Engineer: The target is a bacterial polymerase nucleotidyl transferase domain-containing protein.

Target sequence: MQTAALDLPAEQIAEFCRKWQIQRLWLFGSVLRDDVSPHSDVDVLVEFAPEARWNLLDLAGIEQELSALIGRTVDLVDRQSVEQSDNWIRRQHILATARLWYAAR

Starting nanobody, numbered sequentially: EVQLVESGGGLVQAGGSLGLSCSASGLTSELLVMGWYRQAPGKQREFVARIYDDGDIDYADTVKGRFTISRDNAKNTVYLQMNSLKPEDTAVYYCSSQDEFLDEYWGQGTLVTVSS

The predicted pose of the binder on its target:
Amino acid sequence: MQTAALDLPAEQIAEFCRKWQIQRLWLFGSVLRDDVSPHSDVDVLVEFAPEARWNLLDLAGIEQELSALIGRTVDLVDRQSVEQSDNWIRRQHILATARLWYAAR
Amino acid sequence: EVQLVESGGGLVQAGGSLGLSCSASGLTSELLVMGWYRQAPGKQREFVARIYDDGDIDYADTVKGRFTISRDNAKNTVYLQMNSLKPEDTAVYYCSSQDEFLDEYWGQGTLVTVSS
Repeated sequence: MQTAALDLPAEQIAEFCRKWQIQRLWLFGSVLRDDVSPHSDVDVLVEFAPEARWNLLDLAGIEQELSALIGRTVDLVDRQSVEQSDNWIRRQHILATARLWYAAR
Repeated sequence: EVQLVESGGGLVQAGGSLGLSCSASGLTSELLVMGWYRQAPGKQREFVARIYDDGDIDYADTVKGRFTISRDNAKNTVYLQMNSLKPEDTAVYYCSSQDEFLDEYWGQGTLVTVSS
């Protein structure tokens, strides 16, 4: 998927995802297009491969690296934590707006 | 010219069951995800369920335990079995998918009416 807000070659996203053992990335929320807000954060949902073992410091580093790669502030949310959360309203919003950005092959 | 075609909609009484299907045609690549959304009159479209090519599944909380999604990759078809239907499930149900290039496709929708 390419959007006008994220004019980045698919190869760069794929390389990043392979480095961090990412199975899937999604974009979600209202900030999928540049013309919505030039300074809004990019909400990203991530699912890691089953063998991945990332702690909170790793997740912060992954978020910062992705932000630098795309030139926008990224708010990274882990899919497993969304699935296990009691906040069903937030889960529904994330799932309803989510669009695949990357999937491992 | 990818096309998604839904079928199976209709009128059913509360507590009843109904099965929906959606077939994809005109494909040049694999579909990474297939799913269902619904829109009731006067409401925003909402997510119902989706199933990925590896069999992983997402359900909306409002349908968990009542609805079951499945897919047949050989036929490029997704199914939605709806059990214990409620009047609140009345909506137009839309099939949706993304292919390997992340292009998004939508069907025309099929009406499900659940009478009390």

Analyst: Every structure and outcome here reflects a model's prediction, not a laboratory measurement.

Engineer: How does Glu104→Asp, in the binder's CDR3, change binding?

Analyst: It leaves predicted binding about as it is. Glu104 forms a salt bridge with the target's Arg99, and the shorter aspartate keeps that bridge while also resting against the arginine. Binder Leu102 adds a backbone hydrogen bond to Arg99. Either acid seems to serve, and the starting design remains the running best.

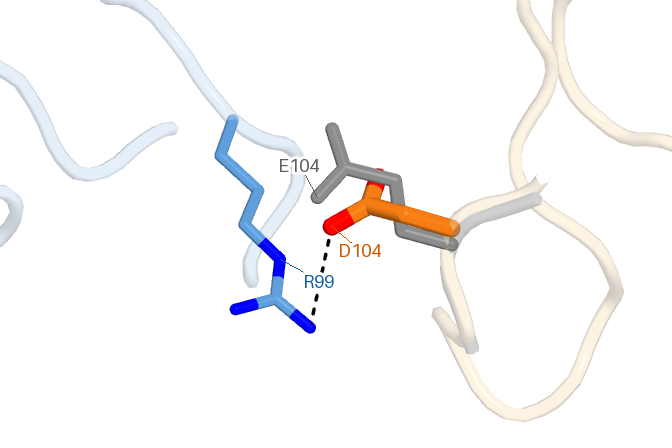
Glu104→Asp beside target Arg99, with the old side chain gray, the new one orange and target residues blue. In every panel, a dashed line is a polar contact in that particular model; the text follows the consensus of the predictions, so the two can differ.

Engineer: True or false: Leu32→Val, in CDR1, would outperform the running best.

Analyst: False, it is predicted to underperform. Leu32 lies against the target's Leu100 and Arg105, whereas valine only grazes Leu100. Binder Val33 and Gln98 also stop packing against Leu100. Valine is probably too short to help cover this hydrophobic spot, so leucine stays.

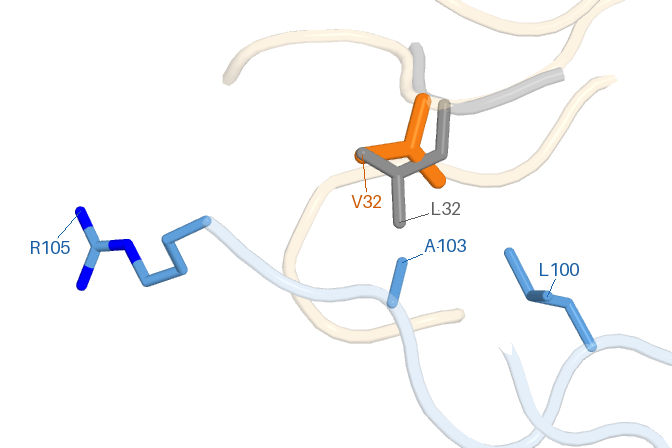
Leu32→Val with target Leu100, Ala103 and Arg105.

Engineer: Does Phe101→Asp, in CDR3, make this a weaker binder?

Analyst: Not weaker; stronger, in fact, according to the prediction. Neither side chain holds a lasting contact with the target, so the contacts don't explain the gain. An acid might suit this arginine-rich surface from a distance, but that is conjecture. This variant becomes the running best.

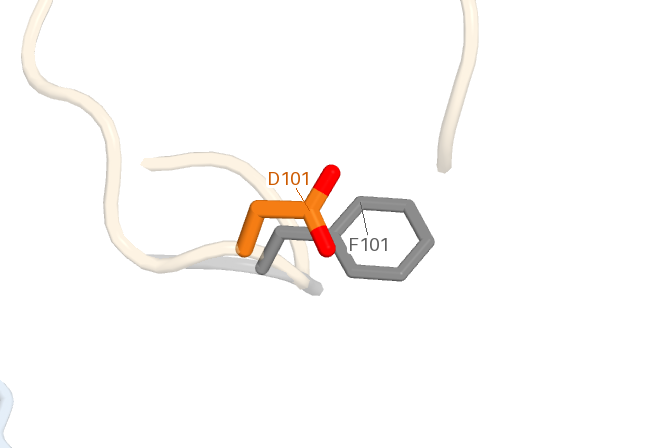
Phe101→Asp, with no target residue near enough to draw.

Engineer: Is the interaction likely to be reinforced by Gln98→Leu, also in CDR3?

Analyst: No, it is predicted to be undermined. Gln98 sits against the target's Arg99 and Leu100 and hydrogen-bonds to the Leu100 backbone. Leucine still touches Leu100 but has no polar group to make that bond. Binder Leu32 and Val33 lose Leu100, and Glu104 no longer packs against Arg99. The amide may be anchoring this whole patch, and it is retained.

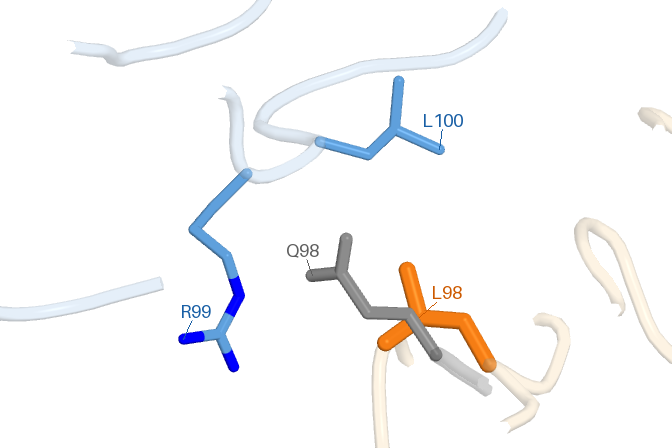
Gln98→Leu with target Arg99 and Leu100.

Engineer: What does Leu102→Pro, further along CDR3, do to binding?

Analyst: It erodes predicted binding. Binder Leu102 nestles against both Leu100 and Trp101 of the target, while proline reaches only Trp101. A new contact between binder Asp61 and target Gln92 doesn't compensate. Leucine's particular shape probably fits this hydrophobic pair better, so the mutation is dropped.

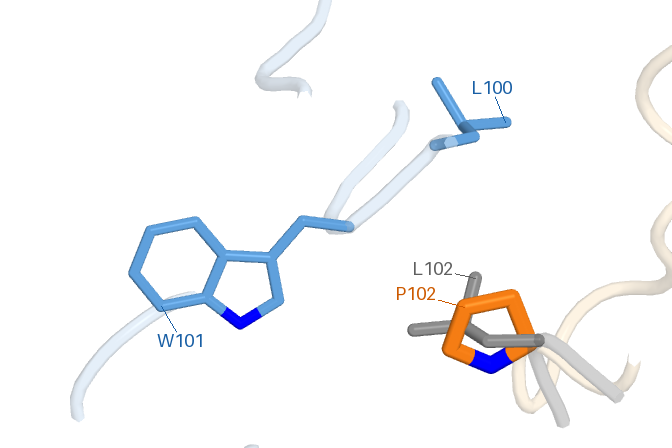
Leu102→Pro with target Leu100 and Trp101.

Engineer: True or false: Asp58→Tyr, in CDR2, would beat the running best.

Analyst: False, it is predicted to fall far short. Asp58 forms a salt bridge with the target's Arg79 and touches Leu95, although it sits near the like-charged Glu83. Tyrosine hydrogen-bonds to Arg79 and leans on Arg79 and Glu83, but gives up the bridge and the Leu95 contact. The charge pair appears to be worth much more than relief from that repulsion, and Asp58 stays.

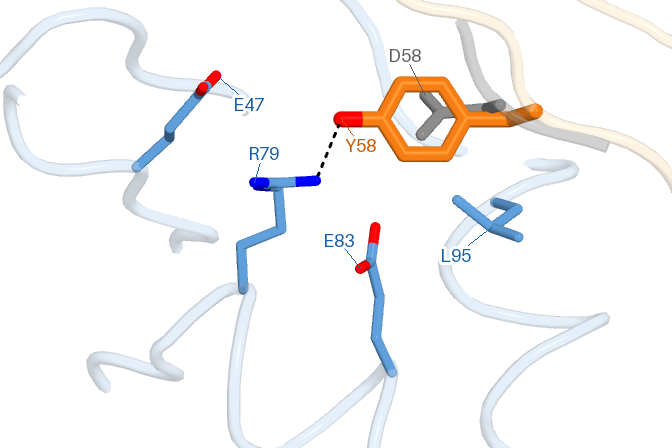
Asp58→Tyr with target Glu47, Arg79, Glu83 and Leu95.

Engineer: Would Gln98→Val make the nanobody a weaker binder?

Analyst: Yes, a weaker binder in the prediction. Glutamine's packing and its hydrogen bond to the target's Leu100 backbone disappear, and valine makes no stable contact in their place. Binder Val33 also loses target Leu100, and Asp58 loses target Leu95. Valine seems to offer neither the reach nor the polarity needed, so it is set aside.

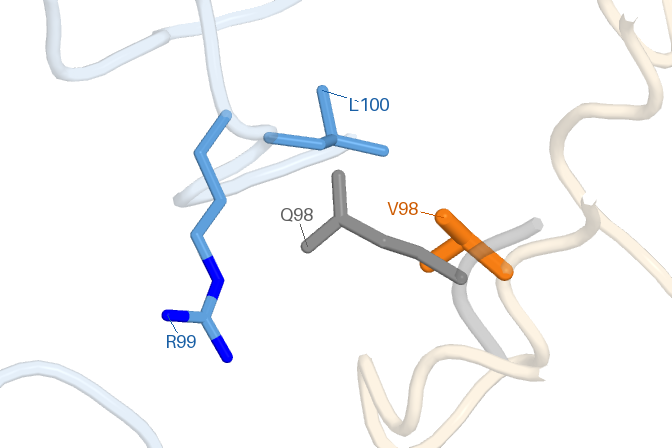
Gln98→Val with target Arg99 and Leu100.

Engineer: Is Tyr52→His, in CDR2, likely to reinforce the interaction?

Analyst: No, it is expected to undermine it severely. Tyr52 lies against the target's Arg24, Trp26 and Leu100 and hydrogen-bonds to Trp26. Histidine still touches Arg24 and Trp26, but loses the bond and Leu100. Other contacts shift too: binder Arg50 gains packing on Trp26, while Asp53 loses its salt bridge to Arg24 and Asp58 ends up near the target's acidic Glu47. The smaller ring probably cannot span the site as tyrosine does, so Tyr52 is kept.

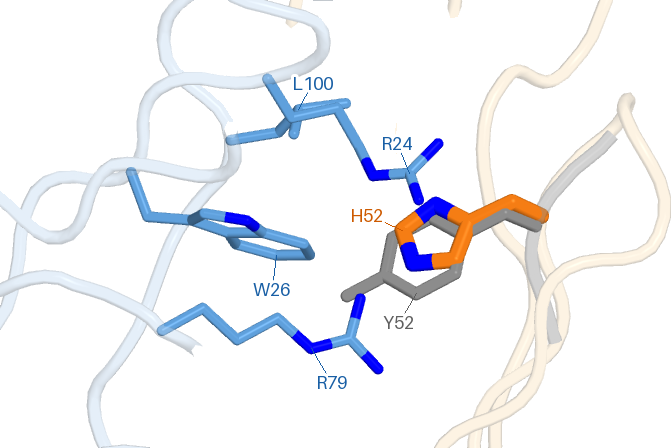
Tyr52→His with target Arg24, Trp26, Arg79 and Leu100.

Engineer: How does Asp58→Arg affect binding?

Analyst: It sharply erodes predicted binding. The model finds no reliable placement for this variant, so there are no new contacts to describe. Replacing the acid that pairs with the target's Arg79 by a positive charge plausibly turns attraction into repulsion, whatever the nearby Glu83 might offer. The running best is unchanged.

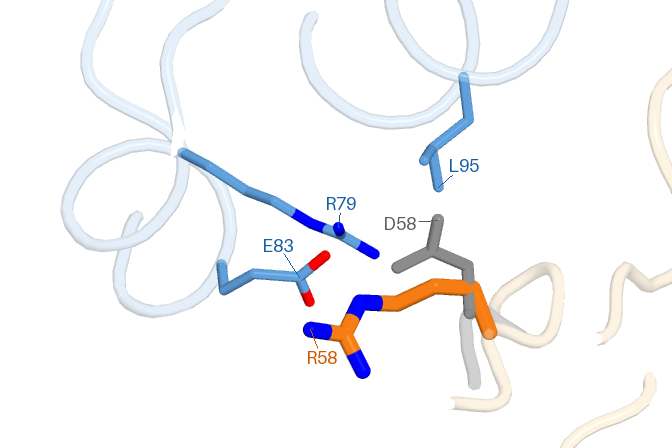
Asp58→Arg with target Arg79, Glu83 and Leu95.

Engineer: True or false: Ile57→Tyr, in CDR2, would do better than the running best.

Analyst: True, it is predicted to do better. Ile57 only brushes the target's Arg79, whereas Tyr57 hydrogen-bonds to it through the binder's backbone. Since that bond doesn't use the ring, tyrosine may help indirectly by settling the loop in a favorable position. This variant, which also carries Asp101, becomes the running best.

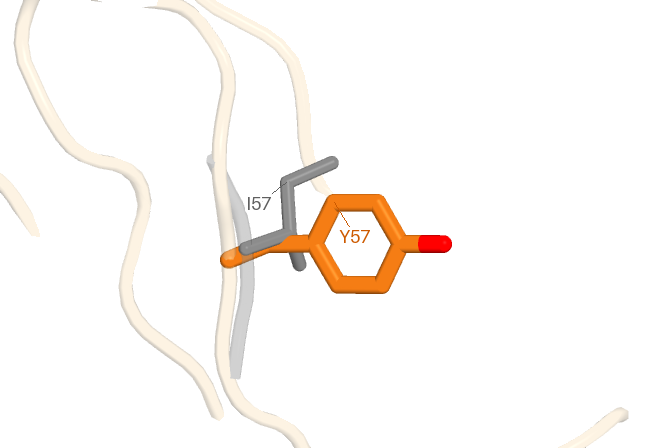
Ile57→Tyr, shown without target residues because none is close enough to draw.

Engineer: Does Asp53→Asn, in the same loop, weaken binding?

Analyst: Not weaker, just about equivalent in the prediction. Asp53 has a salt bridge to the target's Arg24, and neutral asparagine keeps no regular contact. Meanwhile, binder Tyr37 gains a hydrogen bond to the backbone of target Ala96. The lost bridge may be dispensable because binder Asp54 and Asp56 also pair with Arg24. With no gain, the mutation isn't carried forward.

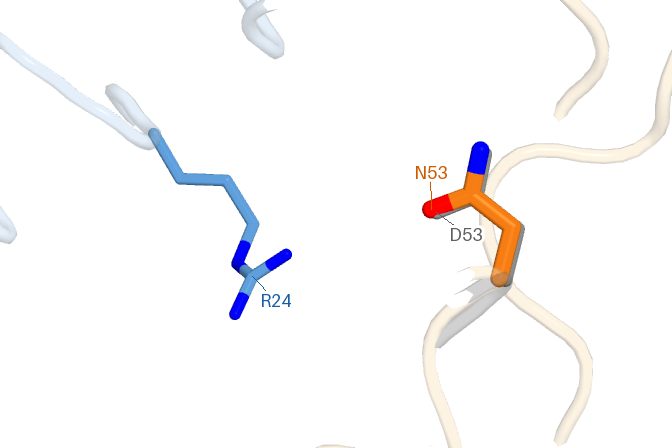
Asp53→Asn with target Arg24.

Engineer: Is the interaction likely to be strengthened by Leu102→Ile?

Analyst: No, the prediction has it weakened. Isoleucine touches the target's Leu100 and Trp101 just as leucine does, so the differences lie elsewhere. Binder Val33 and Tyr52 lose Leu100, and Asp56 loses its bridge to target Arg24, although Asp61 gains a backbone hydrogen bond to target Gln92. Branching closer to the backbone may nudge the binder out of position, and Leu102 stays.

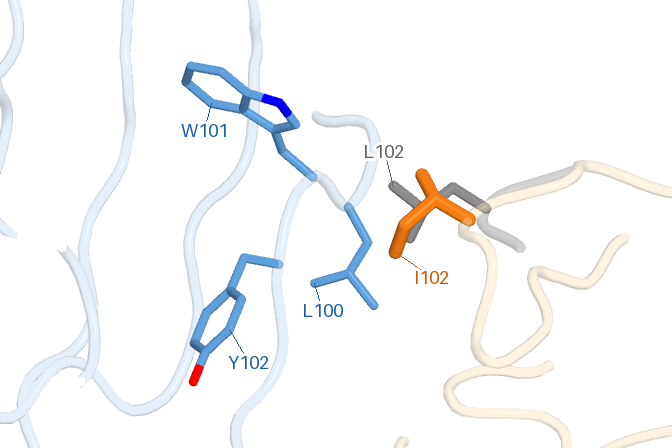
Leu102→Ile with target Leu100, Trp101 and Tyr102.

Engineer: How does Gln98→Trp change binding?

Analyst: It erodes predicted binding by a wide margin. The large ring presses against the target's Trp26, Arg99 and Leu100, but glutamine's hydrogen bond to the Leu100 backbone is gone. Binder Leu32 and Val33 lose Leu100, and Tyr52 loses its bond to Trp26. Despite some new packing elsewhere, the bulk seems to displace useful neighbors without replacing the anchor. Glutamine is retained.

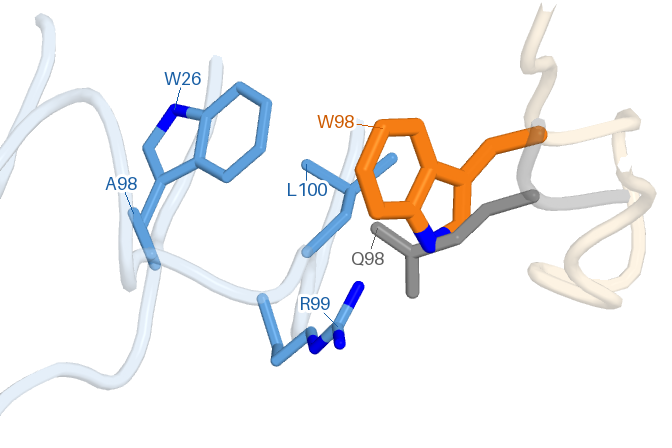
Gln98→Trp with target Trp26, Ala98, Arg99 and Leu100.

Engineer: True or false: Asp54→Ile, in CDR2, would outperform the running best.

Analyst: False, it is predicted to underperform badly. Asp54 forms a salt bridge with the target's Arg24, which isoleucine scarcely reaches. Binder Asp53 loses its bridge to Arg24 as well, while Asp56 loses its bridge and Tyr57 its backbone bond to target Arg79. Asp54 may therefore support the loop's shape as well as supplying charge, and it stays.

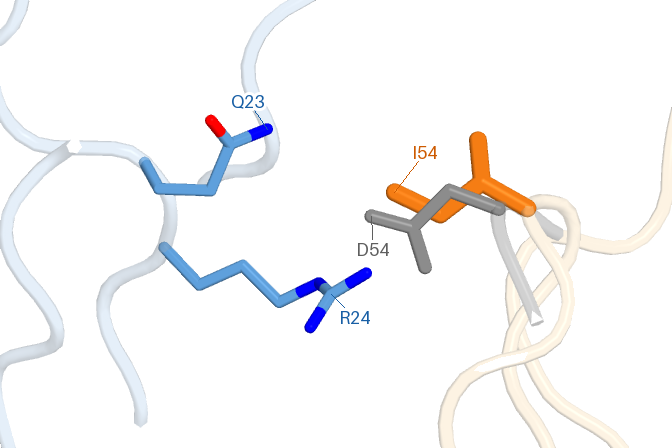
Asp54→Ile with target Gln23 and Arg24.

Engineer: Would Gln98→His leave us with a weaker binder?

Analyst: Yes, a much weaker one by prediction. Histidine is polar, yet it holds no consistent contact where glutamine touches the target's Leu100 and bonds to its backbone. Binder Val33 and Tyr52 lose Leu100 too. Like leucine, valine and tryptophan, it misses that hydrogen bond, which suggests that glutamine's length and geometry matter along with its polarity. The running best stands.

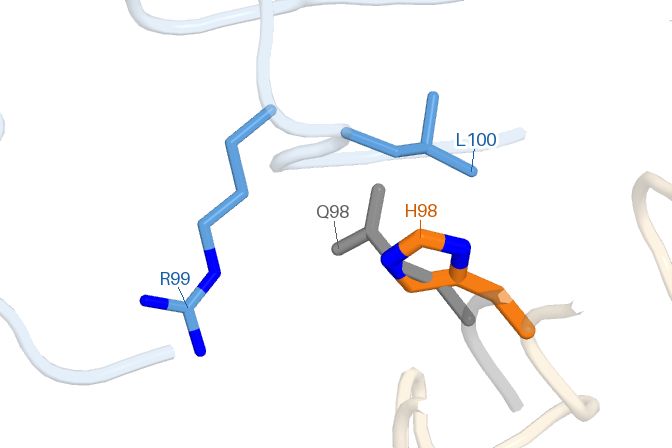
Gln98→His with target Arg99 and Leu100.

Engineer: Is Asp56→Tyr, in CDR2, likely to reinforce the interaction?

Analyst: No, it is predicted to undermine it greatly. Asp56 bridges the target's Arg24 and Arg79 at once, despite lying near the acidic Glu47. Tyrosine touches all three and hydrogen-bonds to Arg79, but forms neither salt bridge. Binder Asp53 also loses Arg24, Tyr57 loses Arg79, and Val33 loses target Leu100. As at binder position 58, aromatic packing seems a poor substitute for charge, so the mutation is dropped.

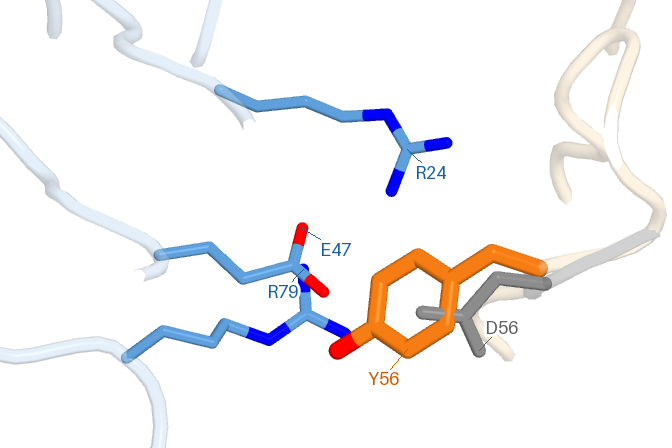
Asp56→Tyr with target Arg24, Glu47 and Arg79.

Engineer: Which design comes out best overall?

Analyst: The one carrying Phe101→Asp and Ile57→Tyr. It is predicted to bind better than the starting nanobody, with a confidently modelled interface.

Final sequence: EVQLVESGGGLVQAGGSLGLSCSASGLTSELLVMGWYRQAPGKQREFVARIYDDGDYDYADTVKGRFTISRDNAKNTVYLQMNSLKPEDTAVYYCSSQDEDLDEYWGQGTLVTVSS

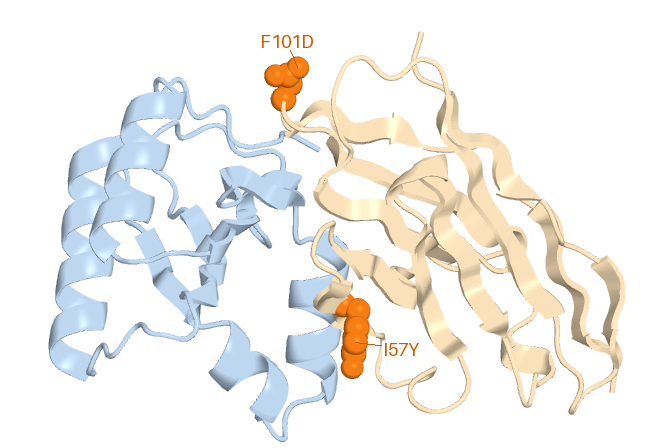
The final complex, with the target pale blue, the binder pale orange and the side chains at binder positions 57 and 101 as orange spheres.

Engineer: What does this target want from a binder?

Analyst: The predictions favor an acidic CDR2 facing the target's Arg24 and Arg79. Binder Asp54, Asp56 and Asp58 matter most there, while position 53 tolerates asparagine. They also favor close coverage of the target's Trp26, Leu100 and Trp101, using tyrosine at binder position 52, leucines at 32 and 102, and glutamine at 98 to bond with the target's backbone. Either acid at binder position 104 suits target Arg99. Tyrosine at 57 and aspartate at 101 both help, perhaps indirectly.

In the final model, binder Val33 also touches target Leu100, and Tyr37, Phe47 and Arg50 meet the target's Leu95 and Ala96 patch, though no variant tests those positions.

The predictions argue against hydrophobic, aromatic or positive replacements for the key acids, and against trading Gln98's hydrogen bond for bulk. Even conservative changes to the two leucines or Tyr52 look costly, and most of the setbacks involve lost packing around the target's Leu100.